# Tuning a minibinder against a C40 family peptidase

Our target is a C40 family peptidase from Streptomycetaceae.

Here is its sequence: MAVSWALKQRGGRYRLGGDCTDALGENPAHWCDCSSLMQQAYRTAGVSIPRTTYDQADTGTRIGIDRPEPGDLVFNPGSAGSDARPGHVGMYIGHGLIIEAPRSGLTTRLVTYDSWRDSTSHLTRITEVRRVVDR

And here is the 86-residue minibinder we start from: QELEEKQKKTFDKINELFDRLLRMLFEGDKSSGEAKEVYIEALKIIEASIEFMKKNGFNSPSFEEELYHDMQLIKYMYSALKKASQ

This is the structural model for those sequences.
Amino acid sequence: MAVSWALKQRGGRYRLGGDCTDALGENPAHWCDCSSLMQQAYRTAGVSIPRTTYDQADTGTRIGIDRPEPGDLVFNPGSAGSDARPGHVGMYIGHGLIIEAPRSGLTTRLVTYDSWRDSTSHLTRITEVRRVVDR
Amino acid sequence: QELEEKQKKTFDKINELFDRLLRMLFEGDKSSGEAKEVYIEALKIIEASIEFMKKNGFNSPSFEEELYHDMQLIKYMYSALKKASQ
């Protein structure tokens, strides 16, 4: 449910602070940022998670970075965070892929899990994986 | 305005093609014929968009970055589908 909803938001424009309630519409206040995409995806599954990336990084169960499952939240520092306080988040959707709302000027998109996990840039390197709900 | 409309149309079409590749990937379909057609079509659209910007003198680093990203992603998904069909 959360994964399939997030996938339907591909192509949506990015707005820092956008609430992601109309990601593909014309009102920028309702576009997604990295964490509101996660929040709205889980809301469609009846699950409430925090609004900010920083608080989402403490949500649920910590998962080893070699064992993501669809729905898991994947974190990196991004330009606004650090290893200890990651500022960017995406969702693992299976098959080695992450969906993310990356930044202003780009649209919601897929990236490979290995492009984050194996990155030499500390800004992109995975700091944490979180499972919001137990299976 | 003209660049924005071209950008939207381009990514709408690319996303449609991604949807087809994603369905093939998640369903475990071993048919590579449709995957190859989608891959070729996606690359044609990306190449045409780059030529459009060059021909019209547009310099949009964000549009170019997204096109390059989509090209790498298309190659990844096609490679994964080819591997699964072996």

Every structure and every verdict on binding that follows is a prediction from a computed model of the interface, not a measurement.

## 1. D19E/E65A/H69E

Let's begin with three polar binder residues. Asp19 and Glu65 form salt bridges with the target's Arg10 and Arg103, respectively. His69 rests against target Arg109 and Val111 and hydrogen-bonds to the Leu110 backbone.

This mutant is predicted to bind far worse, so we keep the starting design. It has no reliable pose to inspect, and we cannot tell which substitution does the damage.

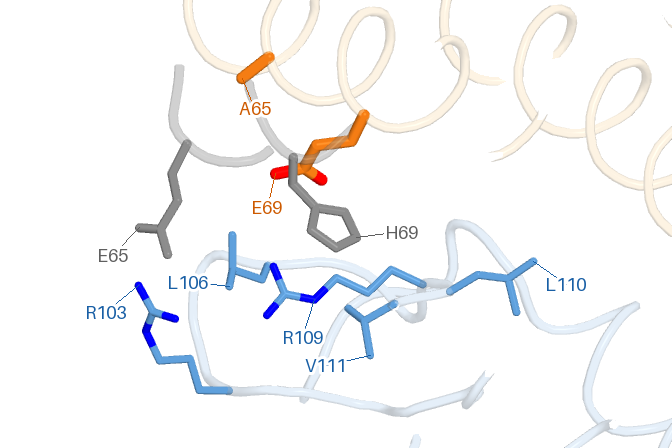
H69E and E65A beside target Arg103, Arg109 and Leu110, with old side chains gray, new ones orange and target residues blue. Only one of the repeated predictions is pictured each time, with dashes for its possible hydrogen bonds; the description keeps to bonds found in a majority of the models.

## 2. N15W/F26T

On the binder's first helix, Asn15 touches target Arg10 and hydrogen-bonds to its backbone, while Phe26 lies against target Ile93 and His95.

The prediction is worse binding. Trp15 trades target Arg10 for Gly11, and Thr26 reaches only target His95. Binder Leu22 picks up target Leu7, but that probably cannot repay a lost hydrogen bond and a lost aromatic ring.

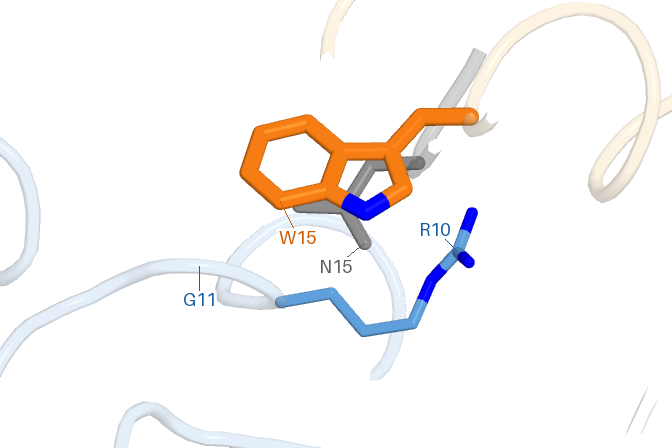
N15W next to target Arg10 and Gly11.

## 3. F18Y/L22K/S62W

The binder's Leu22 sits against target Leu110. The other two positions are marginal: Phe18 grazes target Arg10, and Ser62 grazes target Gly105 and Leu106.

Predicted binding is far worse, and no convincing complex emerges. One suspect is Lys22, since burying a charge against a leucine is usually costly, though either new aromatic could contribute.

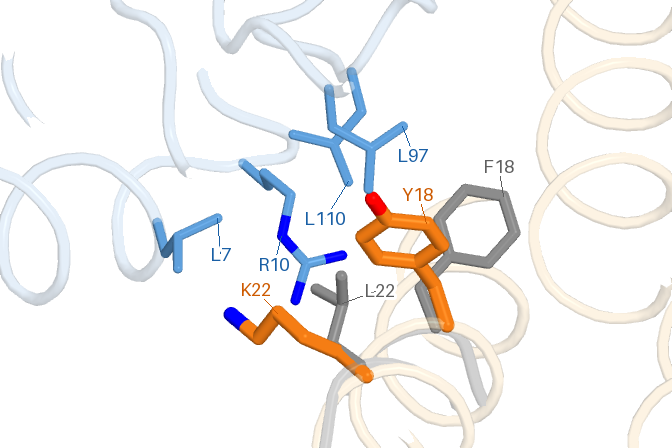
L22K and F18Y laid onto the earlier design's pose, near target Leu7, Arg10 and Leu110.

## 4. H69N/A80R

Now to the binder's third helix. His69, remember, touches target Arg109 and Val111 and bonds to the Leu110 backbone. Ala80 has no lasting contact.

This pair is predicted to bind better, and it becomes the best design so far. The smaller Asn69 keeps the backbone bond, while Arg80 reaches target His95, lying against it and hydrogen-bonding to its backbone. Binder Phe26 also gains target Leu7, and binder Glu65 adds target Leu106 and a salt bridge to Arg109. A longer interface and a closer fit could both be helping.

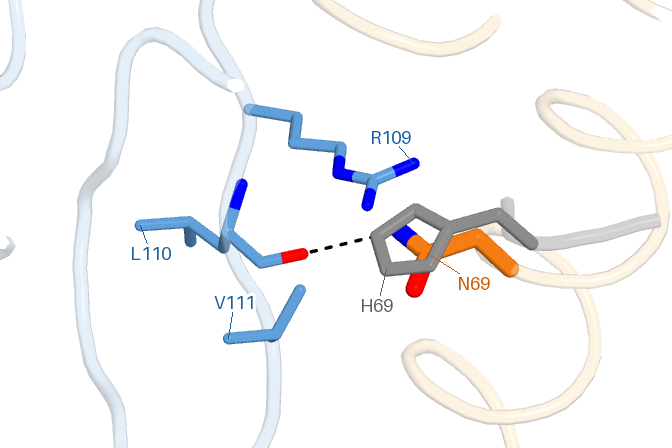
H69N alongside target Arg109, Leu110 and Val111.

## 5. N15L/Y68E/L73I

In our updated binder, Asn15 only brushes target Arg10 and Gly11, Tyr68 has no steady partner, and Leu73 touches target Leu110.

The mutant is predicted to bind better, so all three substitutions stay. Leu15 settles onto target Arg10 and Gly11, and Ile73 spans target Leu97, Leu110 and Val111. Glu68 remains unengaged. Elsewhere, binder Phe11 and Leu22 gain contacts, although Arg80 loses its backbone bond. Fuller nonpolar packing is the likely benefit.

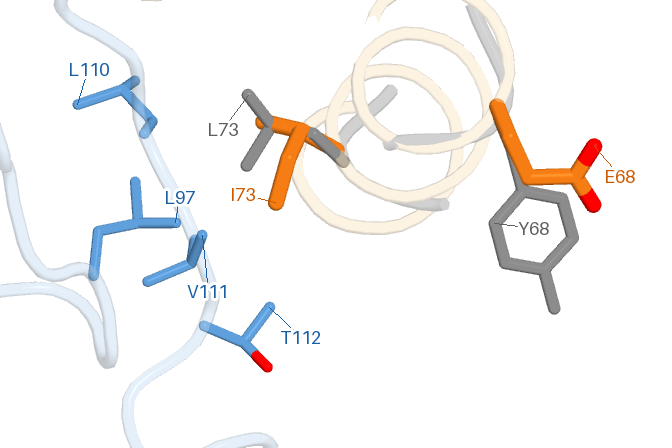
L73I and Y68E, with target Leu97, Leu110 and Val111.

## 6. F26Y/M77N

Binder Phe26 now nestles among target Leu7, Ile93 and His95, and binder Met77 just reaches target Leu97.

Here the model predicts far worse binding and offers no dependable pose. Notice that both substitutions bring polar groups to largely greasy surroundings. A hydroxyl or amide there may give up water without finding a replacement partner.

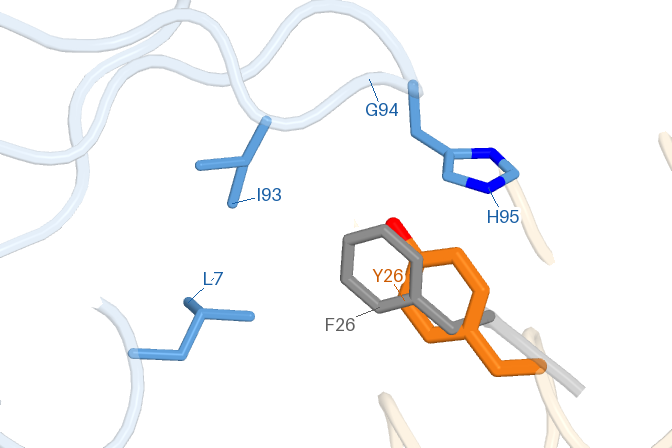
F26Y superimposed on the earlier design's pose, by target Leu7, Ile93 and His95.

## 7. F18V

Next comes a single substitution, at a binder phenylalanine that only skims target Arg10.

Valine is predicted to bind better, and we carry it forward. Val18 makes firmer contact with target Arg10. Binder Arg80 regains its bond to the target's His95 backbone, while binder Ile73 loses target Leu97. This time we can credit one substitution; perhaps removing the bulky ring lets the helices seat more comfortably.

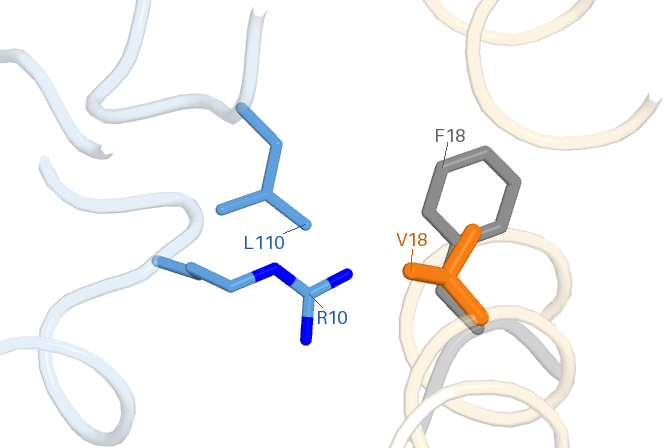
F18V with target Arg10 and Leu110.

## 8. L15K/L25N/I73V

These are three nonpolar binder residues: Leu15 on target Arg10 and Gly11, Leu25 on target His95, and Ile73 on target Leu110 and Val111.

Together the substitutions give worse predicted binding. Lys15 bonds to the backbone of target Arg10 but loses Gly11, Asn25 scarcely reaches target His95, and Val73 keeps both partners. Despite some gains elsewhere, thinner packing and a positive charge beside an arginine may tip the balance.

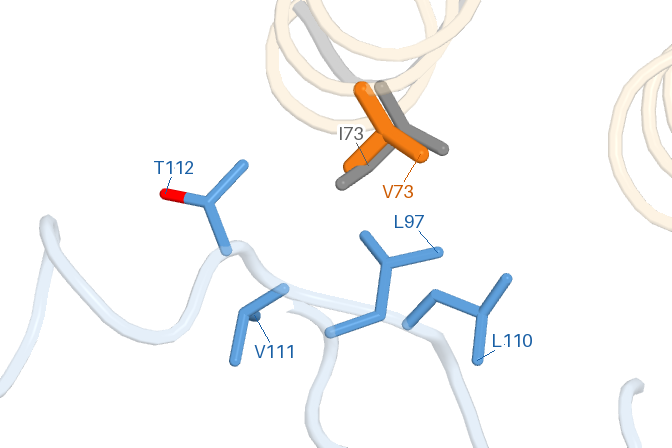
I73V facing target Leu97, Leu110 and Val111.

## 9. E65F

Binder Glu65 forms salt bridges with target Arg103 and Arg109 and leans on Leu106. What happens with phenylalanine in its place?

Predicted binding is about the same, and we keep glutamate. Phe65 retains only the contact with target Leu106. Either those salt bridges are worth little, as is common near solvent, or the ring's packing makes up for them.

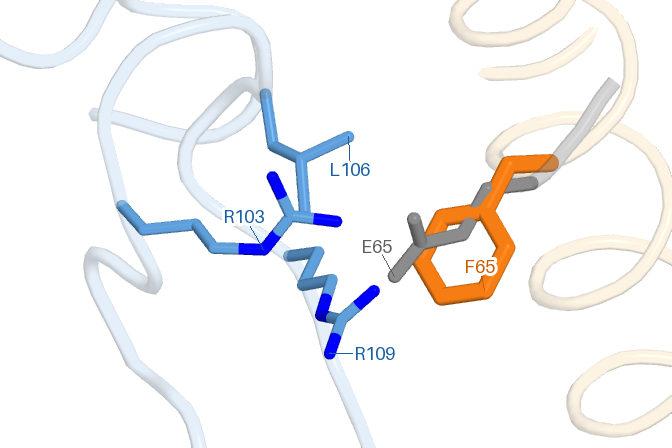
E65F among target Arg103, Leu106 and Arg109.

## 10. L25F/E65Y/Y76R

Along with Glu65 and its salt bridges, this mutant replaces binder Leu25, which touches target His95, and binder Tyr76. That tyrosine hydrogen-bonds to the target's His95 backbone and covers Gly96, Leu97 and Thr112.

It is predicted to bind far worse, with no trustworthy pose. Since position 65 has just tolerated a ring, suspicion falls on the other two, particularly the loss of the well-connected Tyr76.

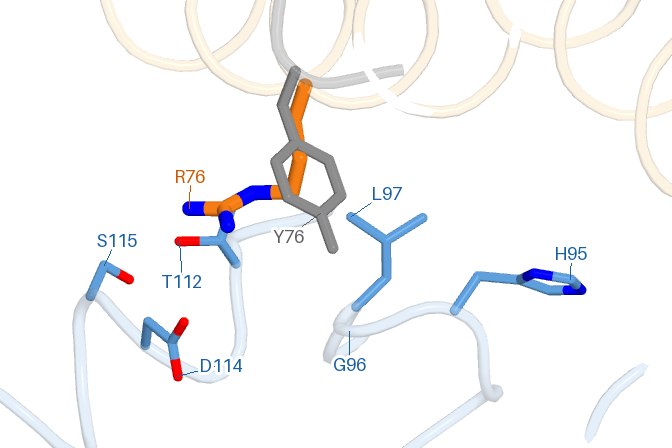
Y76R placed on the earlier design's pose, near target His95, Gly96, Leu97 and Thr112.

## 11. L25G/N69G/Y76K

Binder Leu25 and Tyr76, both neighbors of target His95, change again, now with Asn69, which bonds to the target's Leu110 backbone.

Far worse binding is predicted, and the model cannot place the binder with confidence. Lysine is probably a poor stand-in for the tyrosine ring, and the glycines may loosen the helices as well as removing contacts.

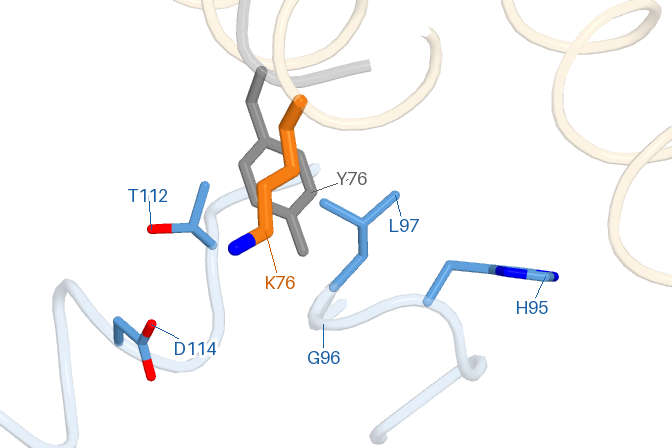
Y76K with target His95, Gly96, Leu97 and Thr112.

## 12. F11S/D19G/S62D

By now binder Phe11 has no stable contact. Asp19 still pairs with target Arg10, and Ser62 lightly touches target Gly105 and Leu106.

This combination is predicted to bind better and becomes the best design so far. Asp62 forms a salt bridge with target Arg103 and rests on Gly105, and binder Asn69 gains target Arg109. Ser11 stays unengaged, while Gly19 and Val18 largely let go of target Arg10. So the old salt bridge is dispensable here, and the new one plausibly drives the gain.

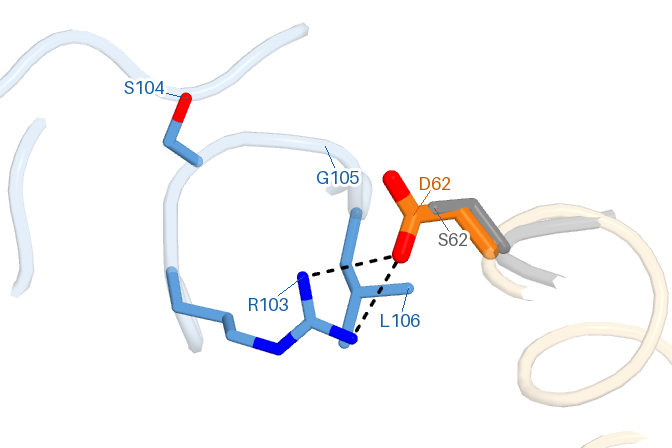
S62D beside the target loop from Arg103 to Leu106.

## 13. L25Y/D62H/N69Y

This mutant replaces that new Asp62, the partner of target Arg103. It also changes binder Leu25, on target His95, and binder Asn69, on target Arg109 and the Leu110 backbone.

It is expected to bind worse. Each newcomer finds contacts: Tyr25 bonds to the backbone of target His95, His62 to that of target Gly105, and Tyr69 lies on target Arg109 and Val111. But position 62's salt bridge and position 69's backbone bond vanish, and binder Tyr76 and Arg80 lose their bonds to target His95. The larger rings seem to displace more than they supply.

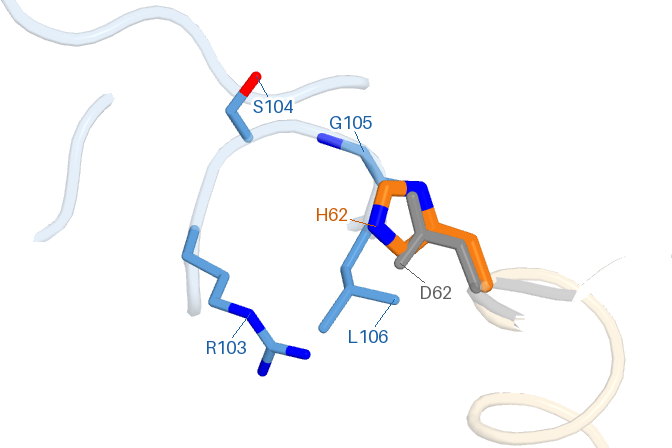
D62H near target Arg103, Gly105 and Leu106.

## 14. V38T/E66F

Val38, on the binder's second helix, makes no regular contact with the target. Binder Glu66 touches target Leu106 and Thr107, hydrogen-bonding to the threonine's backbone and side chain.

The prediction hardly moves, and neither substitution is kept. Thr38 remains unengaged, and Phe66 merely grazes target Leu106. The contacts don't explain why losing those bonds costs so little.

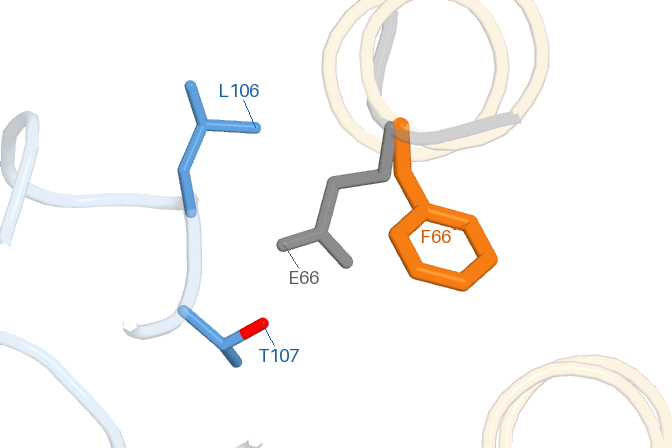
E66F next to target Leu106 and Thr107.

## 15. E16A/K36R/A48E

Binder Glu16 is on the first helix, and Lys36 and Ala48 are on the second. None consistently touches the target.

Predicted binding is essentially unchanged, so the best design so far stands. The replacements find no partners either, which is presumably why they matter little.

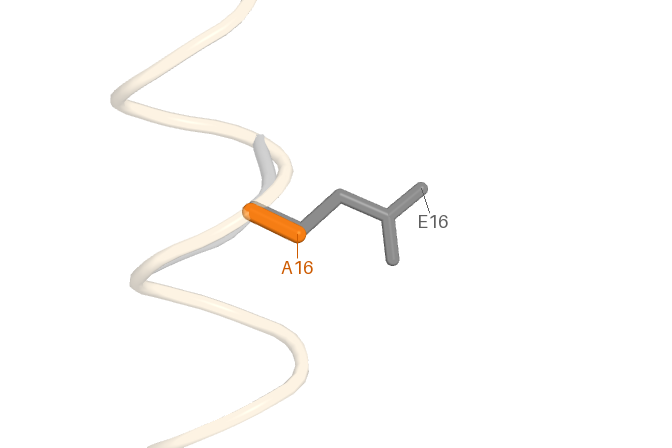
E16A, with no target residue close enough to draw.

## 16. L15E/L25H/F26L

Back at the interface, binder Leu15 covers target Arg10 and Gly11 and shares a backbone hydrogen bond with that arginine. Binder Leu25 and Phe26 both meet target His95, and Phe26 also reaches target Leu7 and Ile93.

The result is worse predicted binding. Glu15 makes a salt bridge with target Arg10 but gives up the packing. His25 and Leu26 touch only target His95, and binder Arg80 loses its backbone bond. Apparently a charge pair does not make up for these losses.

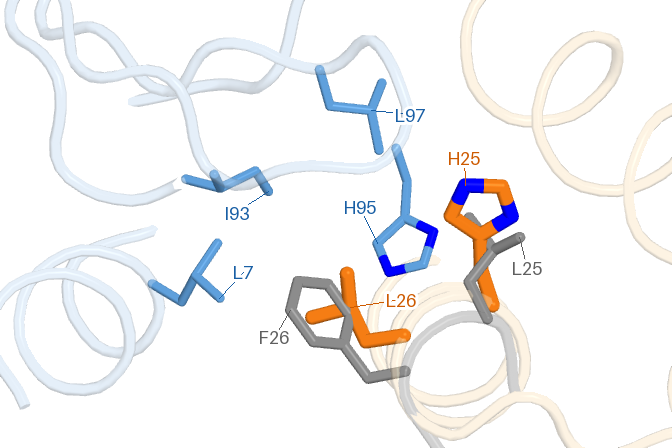
F26L and L25H, with target Leu7, Ile93 and His95.

## 17. L15A/E65N/N69Y

Again we change binder Leu15, on target Arg10 and Gly11. With it go Glu65, bridging target Arg103 and Arg109, and Asn69, bonded to the target's Leu110 backbone.

This mutant is predicted to bind far worse. Ala15 keeps only its backbone bond. Asn65 stays on target Leu106 but trades its salt bridges for a hydrogen bond to Arg109. Tyr69 again lies on target Arg109 and Val111 without bonding to Leu110. Given the neutral E65F, positions 15 and 69 are the likelier culprits.

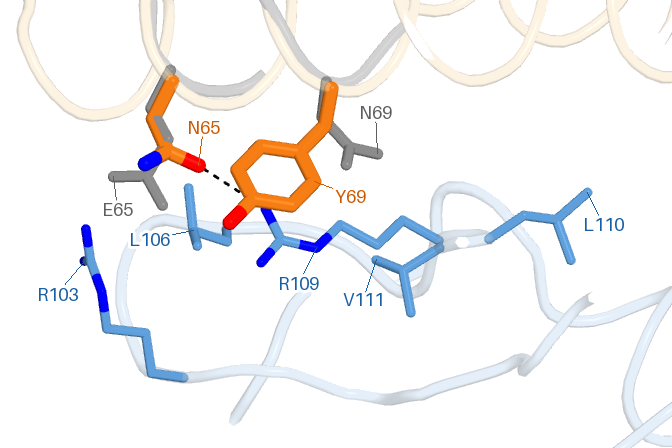
E65N and N69Y by target Arg103, Arg109, Leu110 and Val111.

## 18. L25M/D62N/E66D

Here binder Leu25 touches target His95, Asp62 pairs with target Arg103, and Glu66 hydrogen-bonds to target Thr107.

We get about the same predicted binding, and nothing is carried forward. Met25 keeps its partner, Asn62 holds target Arg103 through a hydrogen bond, and Asp66 preserves the bonds to target Thr107. Although binder Arg80 loses its backbone bond, similar side chains seem to do similar jobs.

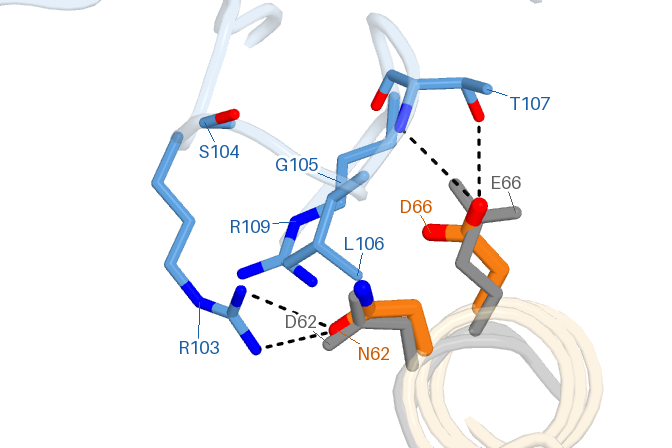
E66D and D62N beside target Arg103, Gly105, Leu106 and Thr107.

## 19. I73F/M77L/R80H

Along the binder's third helix, Ile73 meets target Leu110 and Val111, Met77 now rests on target Leu97, and Arg80 holds target His95.

Binding is predicted to be far worse. Phe73 touches target Leu97 and Leu110 but loses Val111, Leu77 hardly reaches target Leu97, and His80 disengages. Binder Tyr76 also slips off target Gly96. A bulky ring followed by two shorter side chains may spoil the fit of this whole stretch.

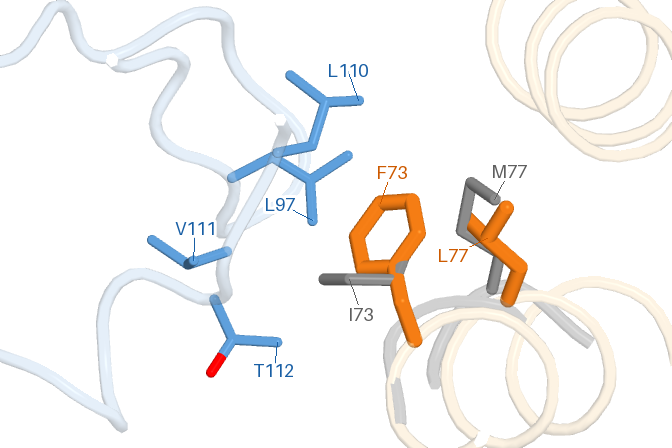
I73F and M77L opposite target Leu97, Leu110 and Val111.

## What this target wants from a binder

The best design overall is mutant 12, which is predicted to bind far better than the start, with a confidently modeled interface. It carries F11S/N15L/F18V/D19G/S62D/Y68E/H69N/L73I/A80R.

Here is its sequence: QELEEKQKKTSDKILELVGRLLRMLFEGDKSSGEAKEVYIEALKIIEASIEFMKKNGFNSPDFEEELENDMQIIKYMYSRLKKASQ

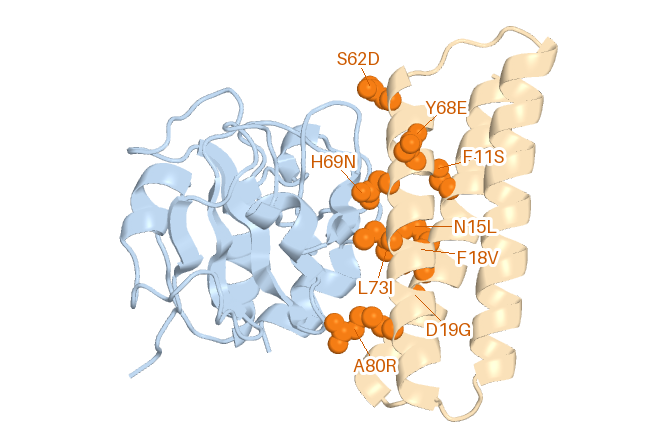
The final complex, with the target pale blue, the binder pale orange and side chains that differ from the start as orange spheres.

So what do we take home? Most substitutions come in groups, so individual roles remain inferences. First, the predictions favor well-fitted nonpolar packing. On the binder's first helix, that means Leu15 on target Arg10 and Gly11, Leu22 on target Leu110, Leu25 or a methionine on target His95, and Phe26 on target Leu7, Ile93 and His95. At position 18, valine is preferred to phenylalanine. On the third helix, it means Ile73 on target Leu110 and Val111, and Met77 on target Leu97.

Second, they favor side chains that hydrogen-bond to the target's backbone: the binder's compact Asn69 for target Leu110, and its long Tyr76 and Arg80 for target His95.

Third, acidic residues at binder positions 62, 65 and 66 suit the target's stretch from Arg103 to Arg109, though each can lose its charge in some mutant with little predicted effect.

Finally, the predictions disfavor mutants that put polar or charged groups into the nonpolar contacts, shrink the binder's Leu15 or Phe26, place large rings at 69 or 73, or swap Tyr76 for a positively charged side chain.